Mutating a minibinder against a Devosia RidA family protein

Target, a RidA family protein from Devosia: MTAPNRLNPPTLPNSEAIGYSQISITTGRLAFVSGQVAIMADGGLTPADIVSQTDLIIANLTEALKALEASPHDIAQIRIYVVDMTPVEVETVMRKMGEFLSGAKPSLTGIGVSALASPEFLLEIEMVVQLADRSAD

Starting binder: MKLIEEKILTREEALKKFEKFKNEKASSLTFGPVFKDGKSYLKFVIEDKDGNLYVFLFNRDDGLKEVRYEFYKN

Predicted starting complex, target first:
């Protein structure tokens, strides 16, 4: 399985030391995973706290990777959207994402937004995943 | 865009300033990890309607205790 090629030119900030890449170059097929919020497949209540919401989102991202037969190293890009979150809370999200990424260094963007689809959602995470090339296809 | 002010803040000072600027000035907000001067930071950029940037670099290596603040005028 071929991971995205990471390119970190010296004329851009050094991001590799802290777990993300400035540029990710892909080939072949891409999967665009819808942004995940803290909703379980069974429709249970969204927890109020940032830790539980982040864990649920990561569980959903993990299920998406499983469905794609992919690992975190196949992720080309992550976007993280937060609503009215403090720097301490954002750091908590970023550390949990680092654990999920397991050494993968996708391209990454973090954005503060005024609202998500429902008022209980504190964050949303979307990703783009490079798929393995299947010569038998 | 010109760097006008650069300060070292404590965490408490930075959180108060960040919250104030977020509520009073922010037209947009972005964040991400950065590596600078041998240290790992969580960087926040507040942009106001005039394009000025209010940048907060929270030191991730010391538990967000030391914060670098930078103001850029458009």
């Amino acid at each position: 399985m071929t991971a995205p090629n990471r390119l970190n030119p010296p004329t851009l900030p050094n991001s590799e030391a802290i777990g993300y890449s400035q540029i990710s170059i892909t080939t072949g097929r891409l999967a665009f995973v819808s942004g995940q919020v803290a909703i379980m497949a069974d429709g249970g209540l969204t927890p109020a706290d940032i830790v539980s919401q982040t864990d649920l989102i990561i569980a959903n991202l993990t299920e998406a990777l499983k469905a794609l037969e992919a690992s975190p190293h196949d992720i080309a890009q992550i976007r993280i959207y937060v609503v009215d979150m403090t720097p301490v809370e954002v750091e908590t999200v970023m550390r949990k994402m680092g654990e999920f990424l397991s050494g993968a260094k996708p391209s990454l963007t973090g954005i503060g937004v005024s609202a998500l689809a429902s008022p209980e959602f504190l964050l949303e995470i979307e990703m783009v995943v490079q798929l393995a090339d299947r010569s038998a296809d | 865009m010109k760097l006008i002010e650069e300060k070292i803040l404590t965490r408490e000072e930075a959180l108060k300033k960040f919250e104030k600027f977020k509520n009073e000035k922010a037209s947009s907000l972005t964040f991400g990890p950065v590596f600078k001067d041998g240290k790992s930071y969580l960087k926040f950029v507040i942009e106001d309607k005039d394009g000025n940037l209010y940048v907060f670099l929270f030191n991730r290596d010391d538990g967000l205790k030391e914060v670098r603040y930078e103001f850029y005028k458009n």

All structures and binding outcomes here are computational predictions, and none has been measured.

Is predicted binding preserved in the L15E+N52D mutant of the starting binder?

Result: Yes, essentially preserved. In the binder's first helix, L15 rests against target P87, whereas glutamate only grazes target V88. Strand position 52 makes no lasting contact either way. The L15 contact appears dispensable. The starting binder remains the parent sequence, the best design so far, on which each mutant is built.

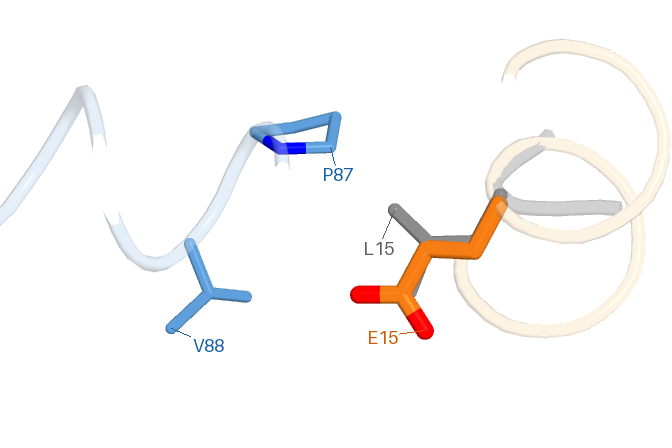
L15E near target P87 and V88, with the old side chain gray, the new one orange and target residues blue. In every panel, a dashed line is a polar contact in that particular model; the description keeps to bonds found in a majority of the models.

Is predicted binding lower or higher after F31W?

Result: Much lower. F31, in the binder's second strand, nestles among target I80, V82, V90, G110 and I111, with a backbone hydrogen bond to G110. Tryptophan also reaches target M85 and M94, but trades that bond for one to the I111 backbone, and binder L29 stops packing against target G112. The larger ring probably disturbs the strand pairing.

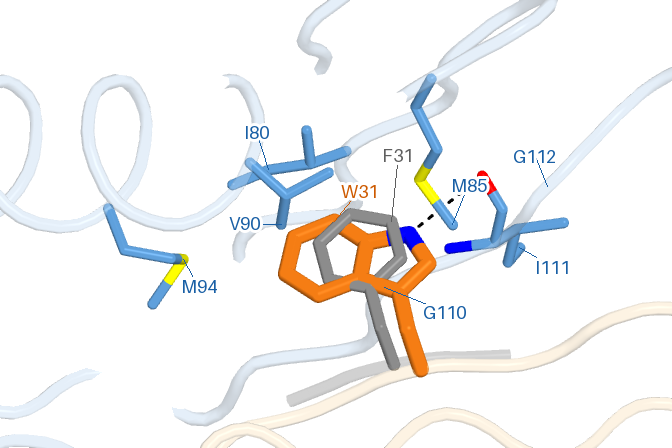
F31W among target I80, M85, V90, M94 and G110.

Does T30V+L42N gain or lose predicted affinity relative to the parent sequence?

Result: It loses a great deal, and no reliable bound structure emerges. In the parent, binder T30 only skims target G110 and I111, while L42, in the third strand, lies against V90 and E91 of a target helix. Polar asparagine may cover that surface poorly, but the two mutations cannot be separated.

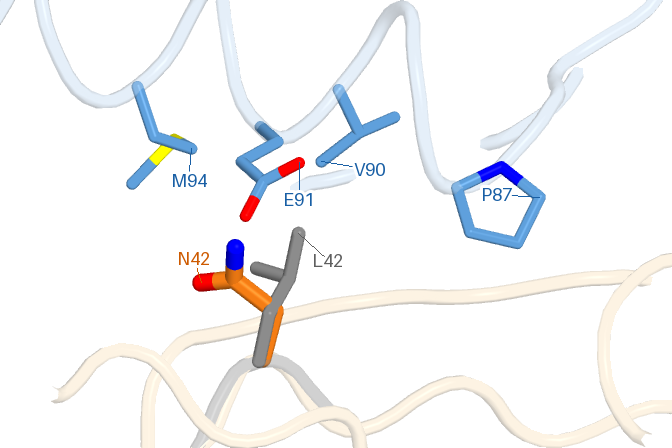
L42N near target P87, V90, E91 and M94.

Does modelled binding hold up in V34Y+F35L?

Result: It holds and improves, making this mutant the parent sequence. Both positions are in the binder's second strand, facing a target loop. Position 34 stays peripheral, and leucine at 35 keeps phenylalanine's contacts with target N14 and I18 but not A17. Binder F31 gains target M94, while binder P33 loses a backbone hydrogen bond to target Y20. The strand may settle more favorably, though neither mutation can be credited alone.

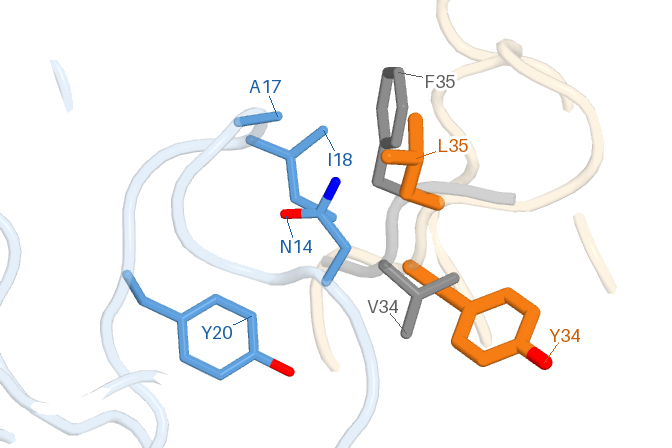
V34Y+F35L beside target N14, A17, I18 and Y20.

Is binding expected to be lower or higher after L42A+R60Y?

Result: Far lower, with no dependable model of the complex. Alanine shortens the binder side chain covering target V90 and E91, and tyrosine removes the salt bridge from binder loop residue R60 to E91. Either change could be responsible.

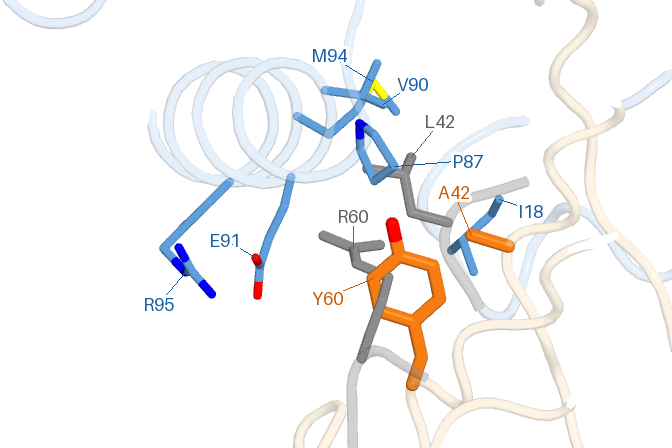
L42A+R60Y near target V90, E91, M94 and R95.

Does R60L gain or lose computed affinity?

Result: It loses heavily, and the binder again has no convincing placement. Arginine both lies along target E91 and pairs with its charge, despite the like-charged target R95 nearby. Leucine has no charge and may be too short to compensate through packing.

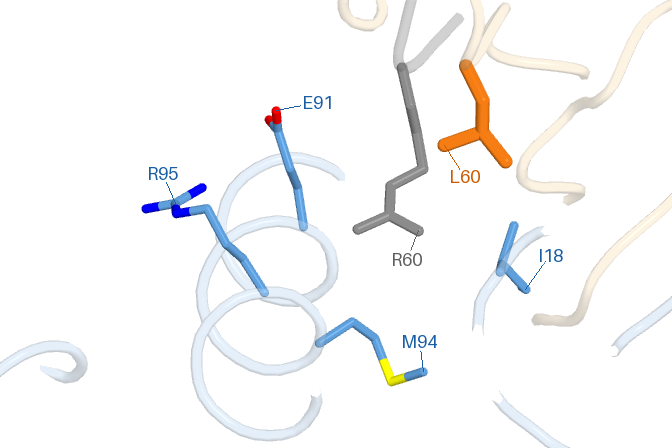
R60L near target E91, M94 and R95.

Is predicted binding preserved in L35Y+F58N?

Result: No, it is greatly reduced. Tyrosine at 35 keeps target N14 and I18 and adds A17. In the binder's fourth strand, F58 packs against target P87, whereas asparagine hydrogen-bonds to target E91. Binder R60 loses E91, and binder R11 forms a salt bridge with it instead. This rearrangement points toward position 58, although the pair cannot establish that.

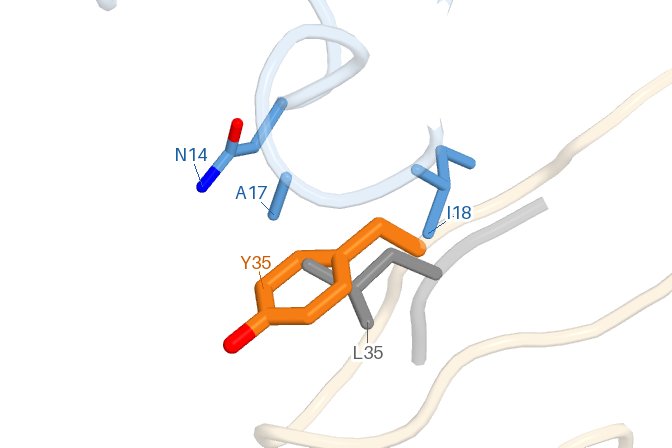
L35Y beside target N14, A17 and I18.

Is modelled binding lower or higher after F31Y?

Result: Much lower. Tyrosine keeps most of this strand residue's packing and adds a hydrogen bond to the target I80 backbone, but loses target M94. Burying a hydroxyl in this largely nonpolar pocket probably costs more than the bond repays. Given the tryptophan result too, the pocket seems closely fitted to phenylalanine.

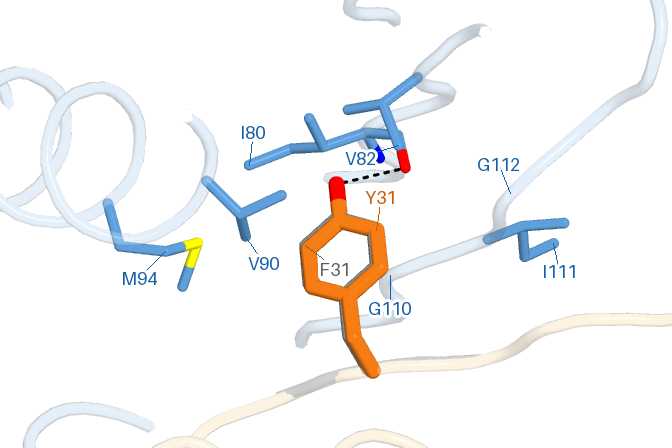
F31Y among target I80, V82, V90, M94 and G110.

Does F44L gain or lose predicted affinity?

Result: Neither; it is about the same, and the parent keeps F44. This third-strand phenylalanine touches target P87 and V90, while leucine touches M85 and P87. Binder F18 and L42 pick up target M85 and P87, respectively, suggesting that neighbors can accommodate a smaller hydrophobic residue here.

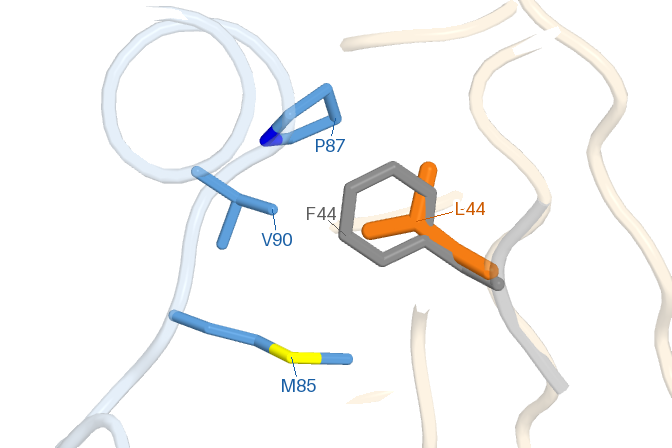
F44L near target M85, P87 and V90.

Is binding expected to survive R11K+R60F?

Result: Yes, essentially unchanged, so the parent stays. Binder helix position 11 brushes target V88 either way. Phenylalanine at 60 gives up the salt bridge but spreads over target E91, M94 and R95, with a backbone hydrogen bond to R95. The bridge is therefore not indispensable, at least alongside R11K. A broad ring may supply packing that leucine could not.

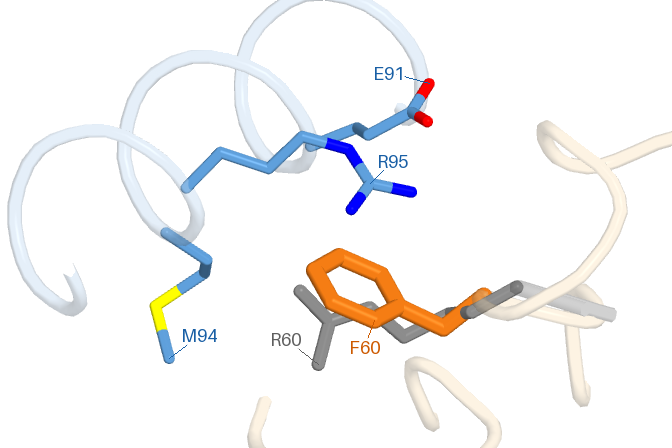
R60F against target E91, M94 and R95.

Is predicted binding lower or higher after F58N alone?

Result: Far lower. Once more, this strand position exchanges packing on target P87 for a hydrogen bond to target E91, and binder R11 replaces R60 as that glutamate's partner. F58N is thus enough to produce a loss like that of L35Y+F58N. The new polar contacts apparently cannot replace the ring and the arrangement it supports.

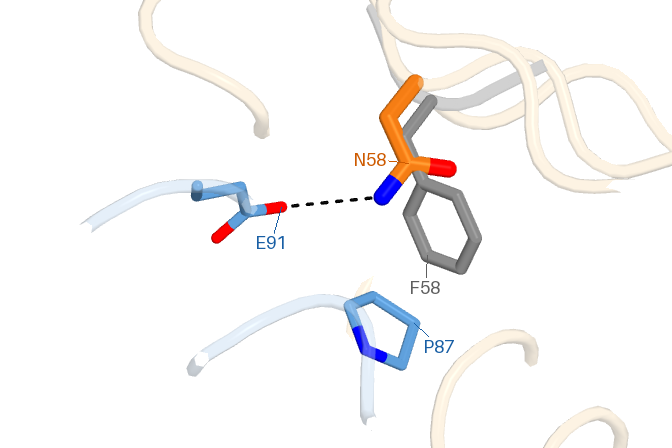
F58N near target P87 and E91.

Does Y34R+L35W gain or lose modelled affinity?

Result: It loses affinity. Arginine at 34, like tyrosine, scarcely reaches target I18. Tryptophan at 35 adds target A17 to N14 and I18, while binder F31 loses target M94. Extra bulk beside the loop may unsettle the strand, but the contribution of each mutation is unknown.

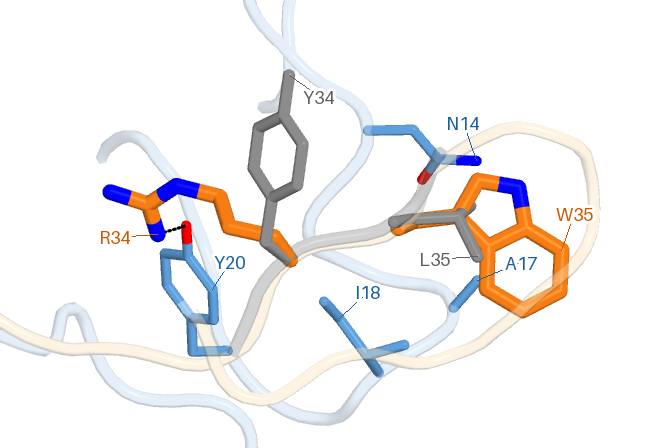
Y34R+L35W beside target N14, A17, I18 and Y20.

Is computed binding preserved in L29E+P33V?

Result: No, it is reduced. Both mutations lie in the binder's second strand. Glutamate at 29 retains the packing and backbone hydrogen bond with target G112. Valine at 33 keeps target I18 and Y20 and restores the hydrogen bond to Y20, but loses proline's contacts with target M94 and L108. That lost hydrophobic packing is a plausible cause, though the new charge may also matter.

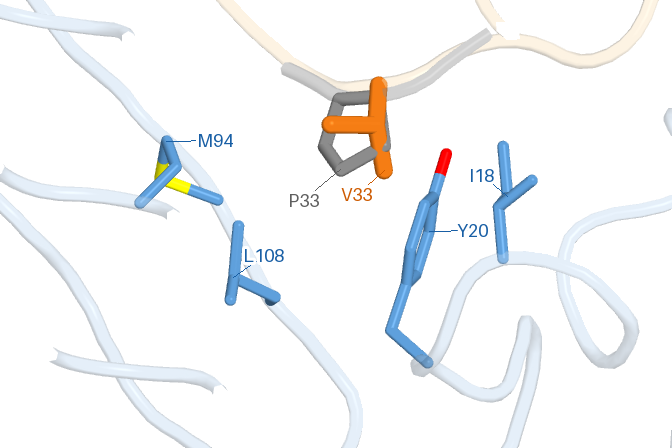
P33V near target I18, Y20, M94 and L108.

Is predicted binding lower or higher after R11Q+S40N?

Result: Higher, and this mutant becomes the parent sequence. Glutamine at helix position 11 gives up a marginal contact with target V88. In the third strand, asparagine at 40 settles against target I18, which serine hardly reached. Binder F18 also gains target M85, and binder R60 a backbone hydrogen bond to target R95. Closer packing may contribute, but neither mutation is tested alone.

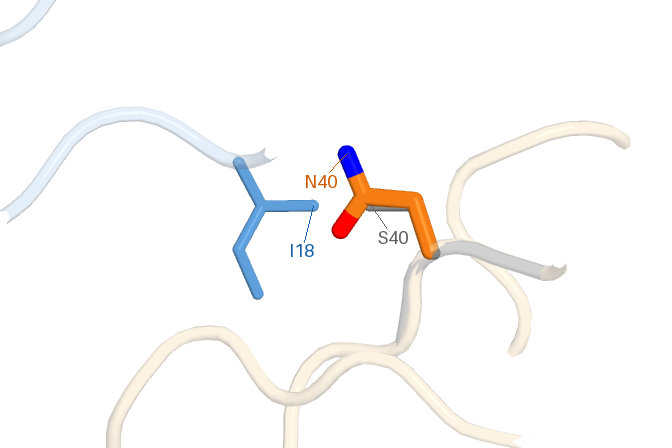
S40N beside target I18.

Does K22L+R60K gain or lose expected affinity?

Result: It loses a large amount. K22, in the binder's helix, hydrogen-bonds to the target M85 backbone, while leucine makes no lasting contact. Lysine at 60 only grazes target E91, losing the salt bridge and the hydrogen bond to target R95. Positive charge alone evidently does not reproduce arginine's contacts here, although either mutation could drive the loss.

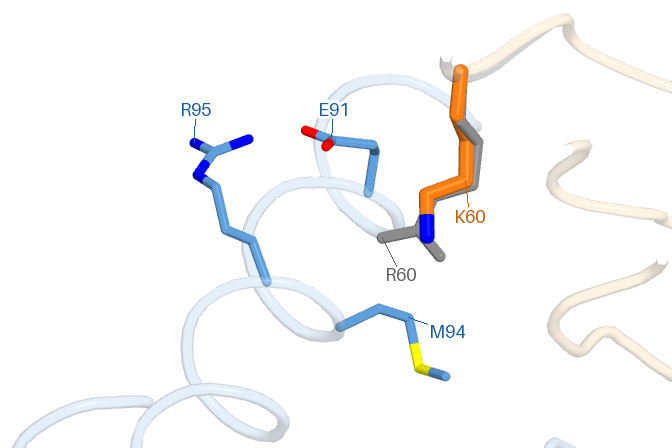
R60K near target E91, M94 and R95.

Is predicted binding preserved in F18P+K22Y?

Result: No, it falls sharply, and no trustworthy bound structure is found. The pair removes binder F18, which covers target M85 and P87, along with the lysine that bonds to the M85 backbone. Proline may also distort the binder's helix, but the effects are not separated.

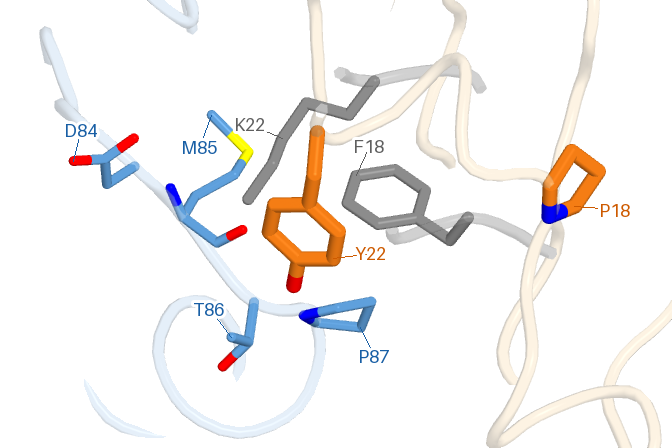
F18P+K22Y, overlaid on the parent's pose, near target D84, M85, T86 and P87.

Is modelled binding lower or higher after G32I?

Result: Higher, so this mutant becomes the parent sequence. Glycine in the binder's second strand makes no lasting contact, whereas isoleucine packs against target Y20 and L108. Neighboring P33 also regains its backbone hydrogen bond to Y20. Isoleucine probably covers unused hydrophobic surface, and its branched side chain may steady the strand.

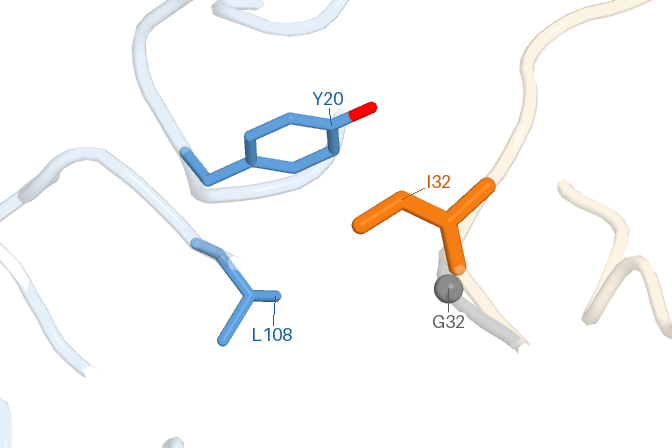
G32I against target Y20 and L108.

Does N40L gain or lose predicted affinity?

Result: It loses affinity. Both asparagine and leucine at this third-strand position lie against target I18, so the contacts do not explain the drop.

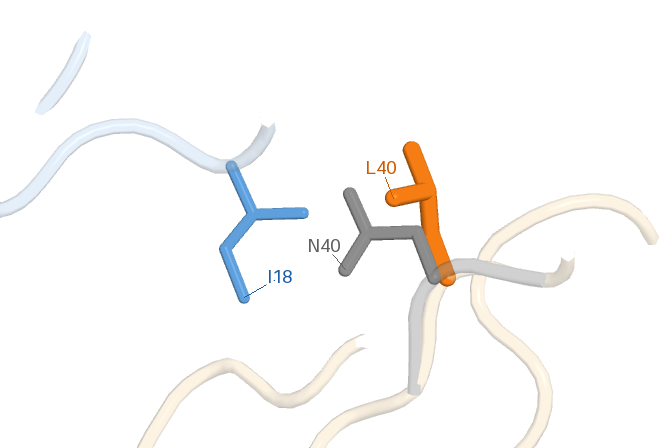
N40L beside target I18.

Is binding expected to be preserved in F18I+L35R?

Result: No, it is greatly reduced. Isoleucine in the binder's helix keeps target P87 but loses M85, and arginine in the strand keeps target I18 but loses N14. Binder L29 and F44 also stop packing against target G112 and V90, respectively. A few contacts form elsewhere, but the fit appears to loosen, and either mutation could be the cause.

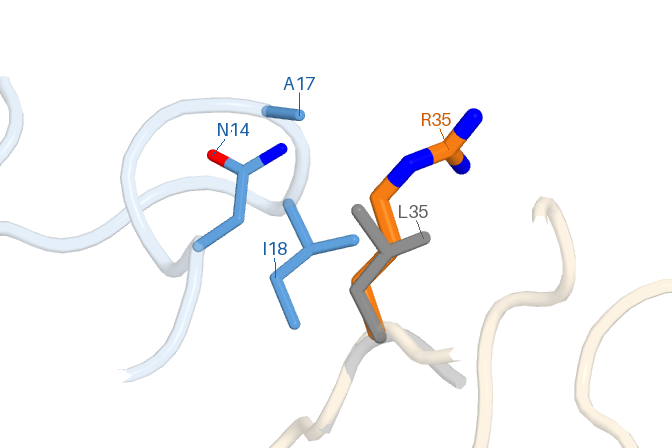
L35R near target N14, A17 and I18.

The best design carries R11Q+G32I+V34Y+F35L+S40N. Its interface is confidently modelled, and it is predicted to bind far better than the starting binder.

Final binder: MKLIEEKILTQEEALKKFEKFKNEKASSLTFIPYLKDGKNYLKFVIEDKDGNLYVFLFNRDDGLKEVRYEFYKN

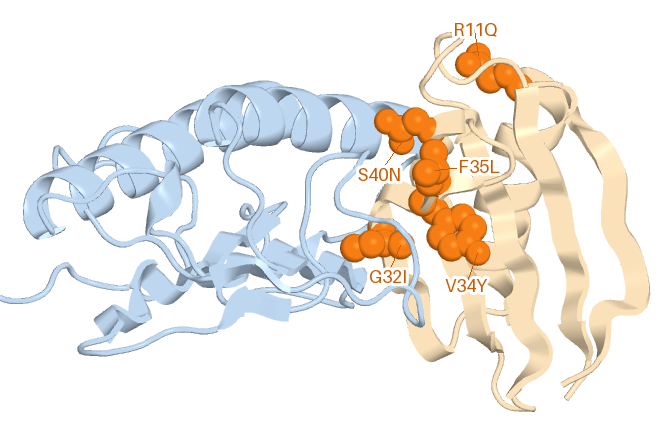
The final complex, with the target pale blue, the binder pale orange and side chains that differ from the start shown as orange spheres.

The predictions favor a binder strand that pairs its backbone with target G110 and G112 through positions 31 and 29. Position 31 does best with phenylalanine in the pocket lined by target I80, V82, V90 and M94. Isoleucine at 32 and proline at 33 supply hydrophobic cover for target Y20 and L108. Beside target I18, the favored combination has leucine at 35 and asparagine at 40.

Around the target helix, the models favor binder F18 and F58 against P87, L42 against V90 and E91, and a hydrophobic residue at 44. Binder K22 supplies polar contacts to target D84 and M85. Position 60 suits arginine paired with target E91, though phenylalanine is tolerated alongside R11K. Support for F18, K22, P33, L35 and L42 comes only from double mutants.

The predictions argue against tryptophan or tyrosine at 31, asparagine at 58, and leucine at 40 or 60. An added hydrogen bond or a larger side chain is not expected to help when it disrupts existing packing or strand pairing.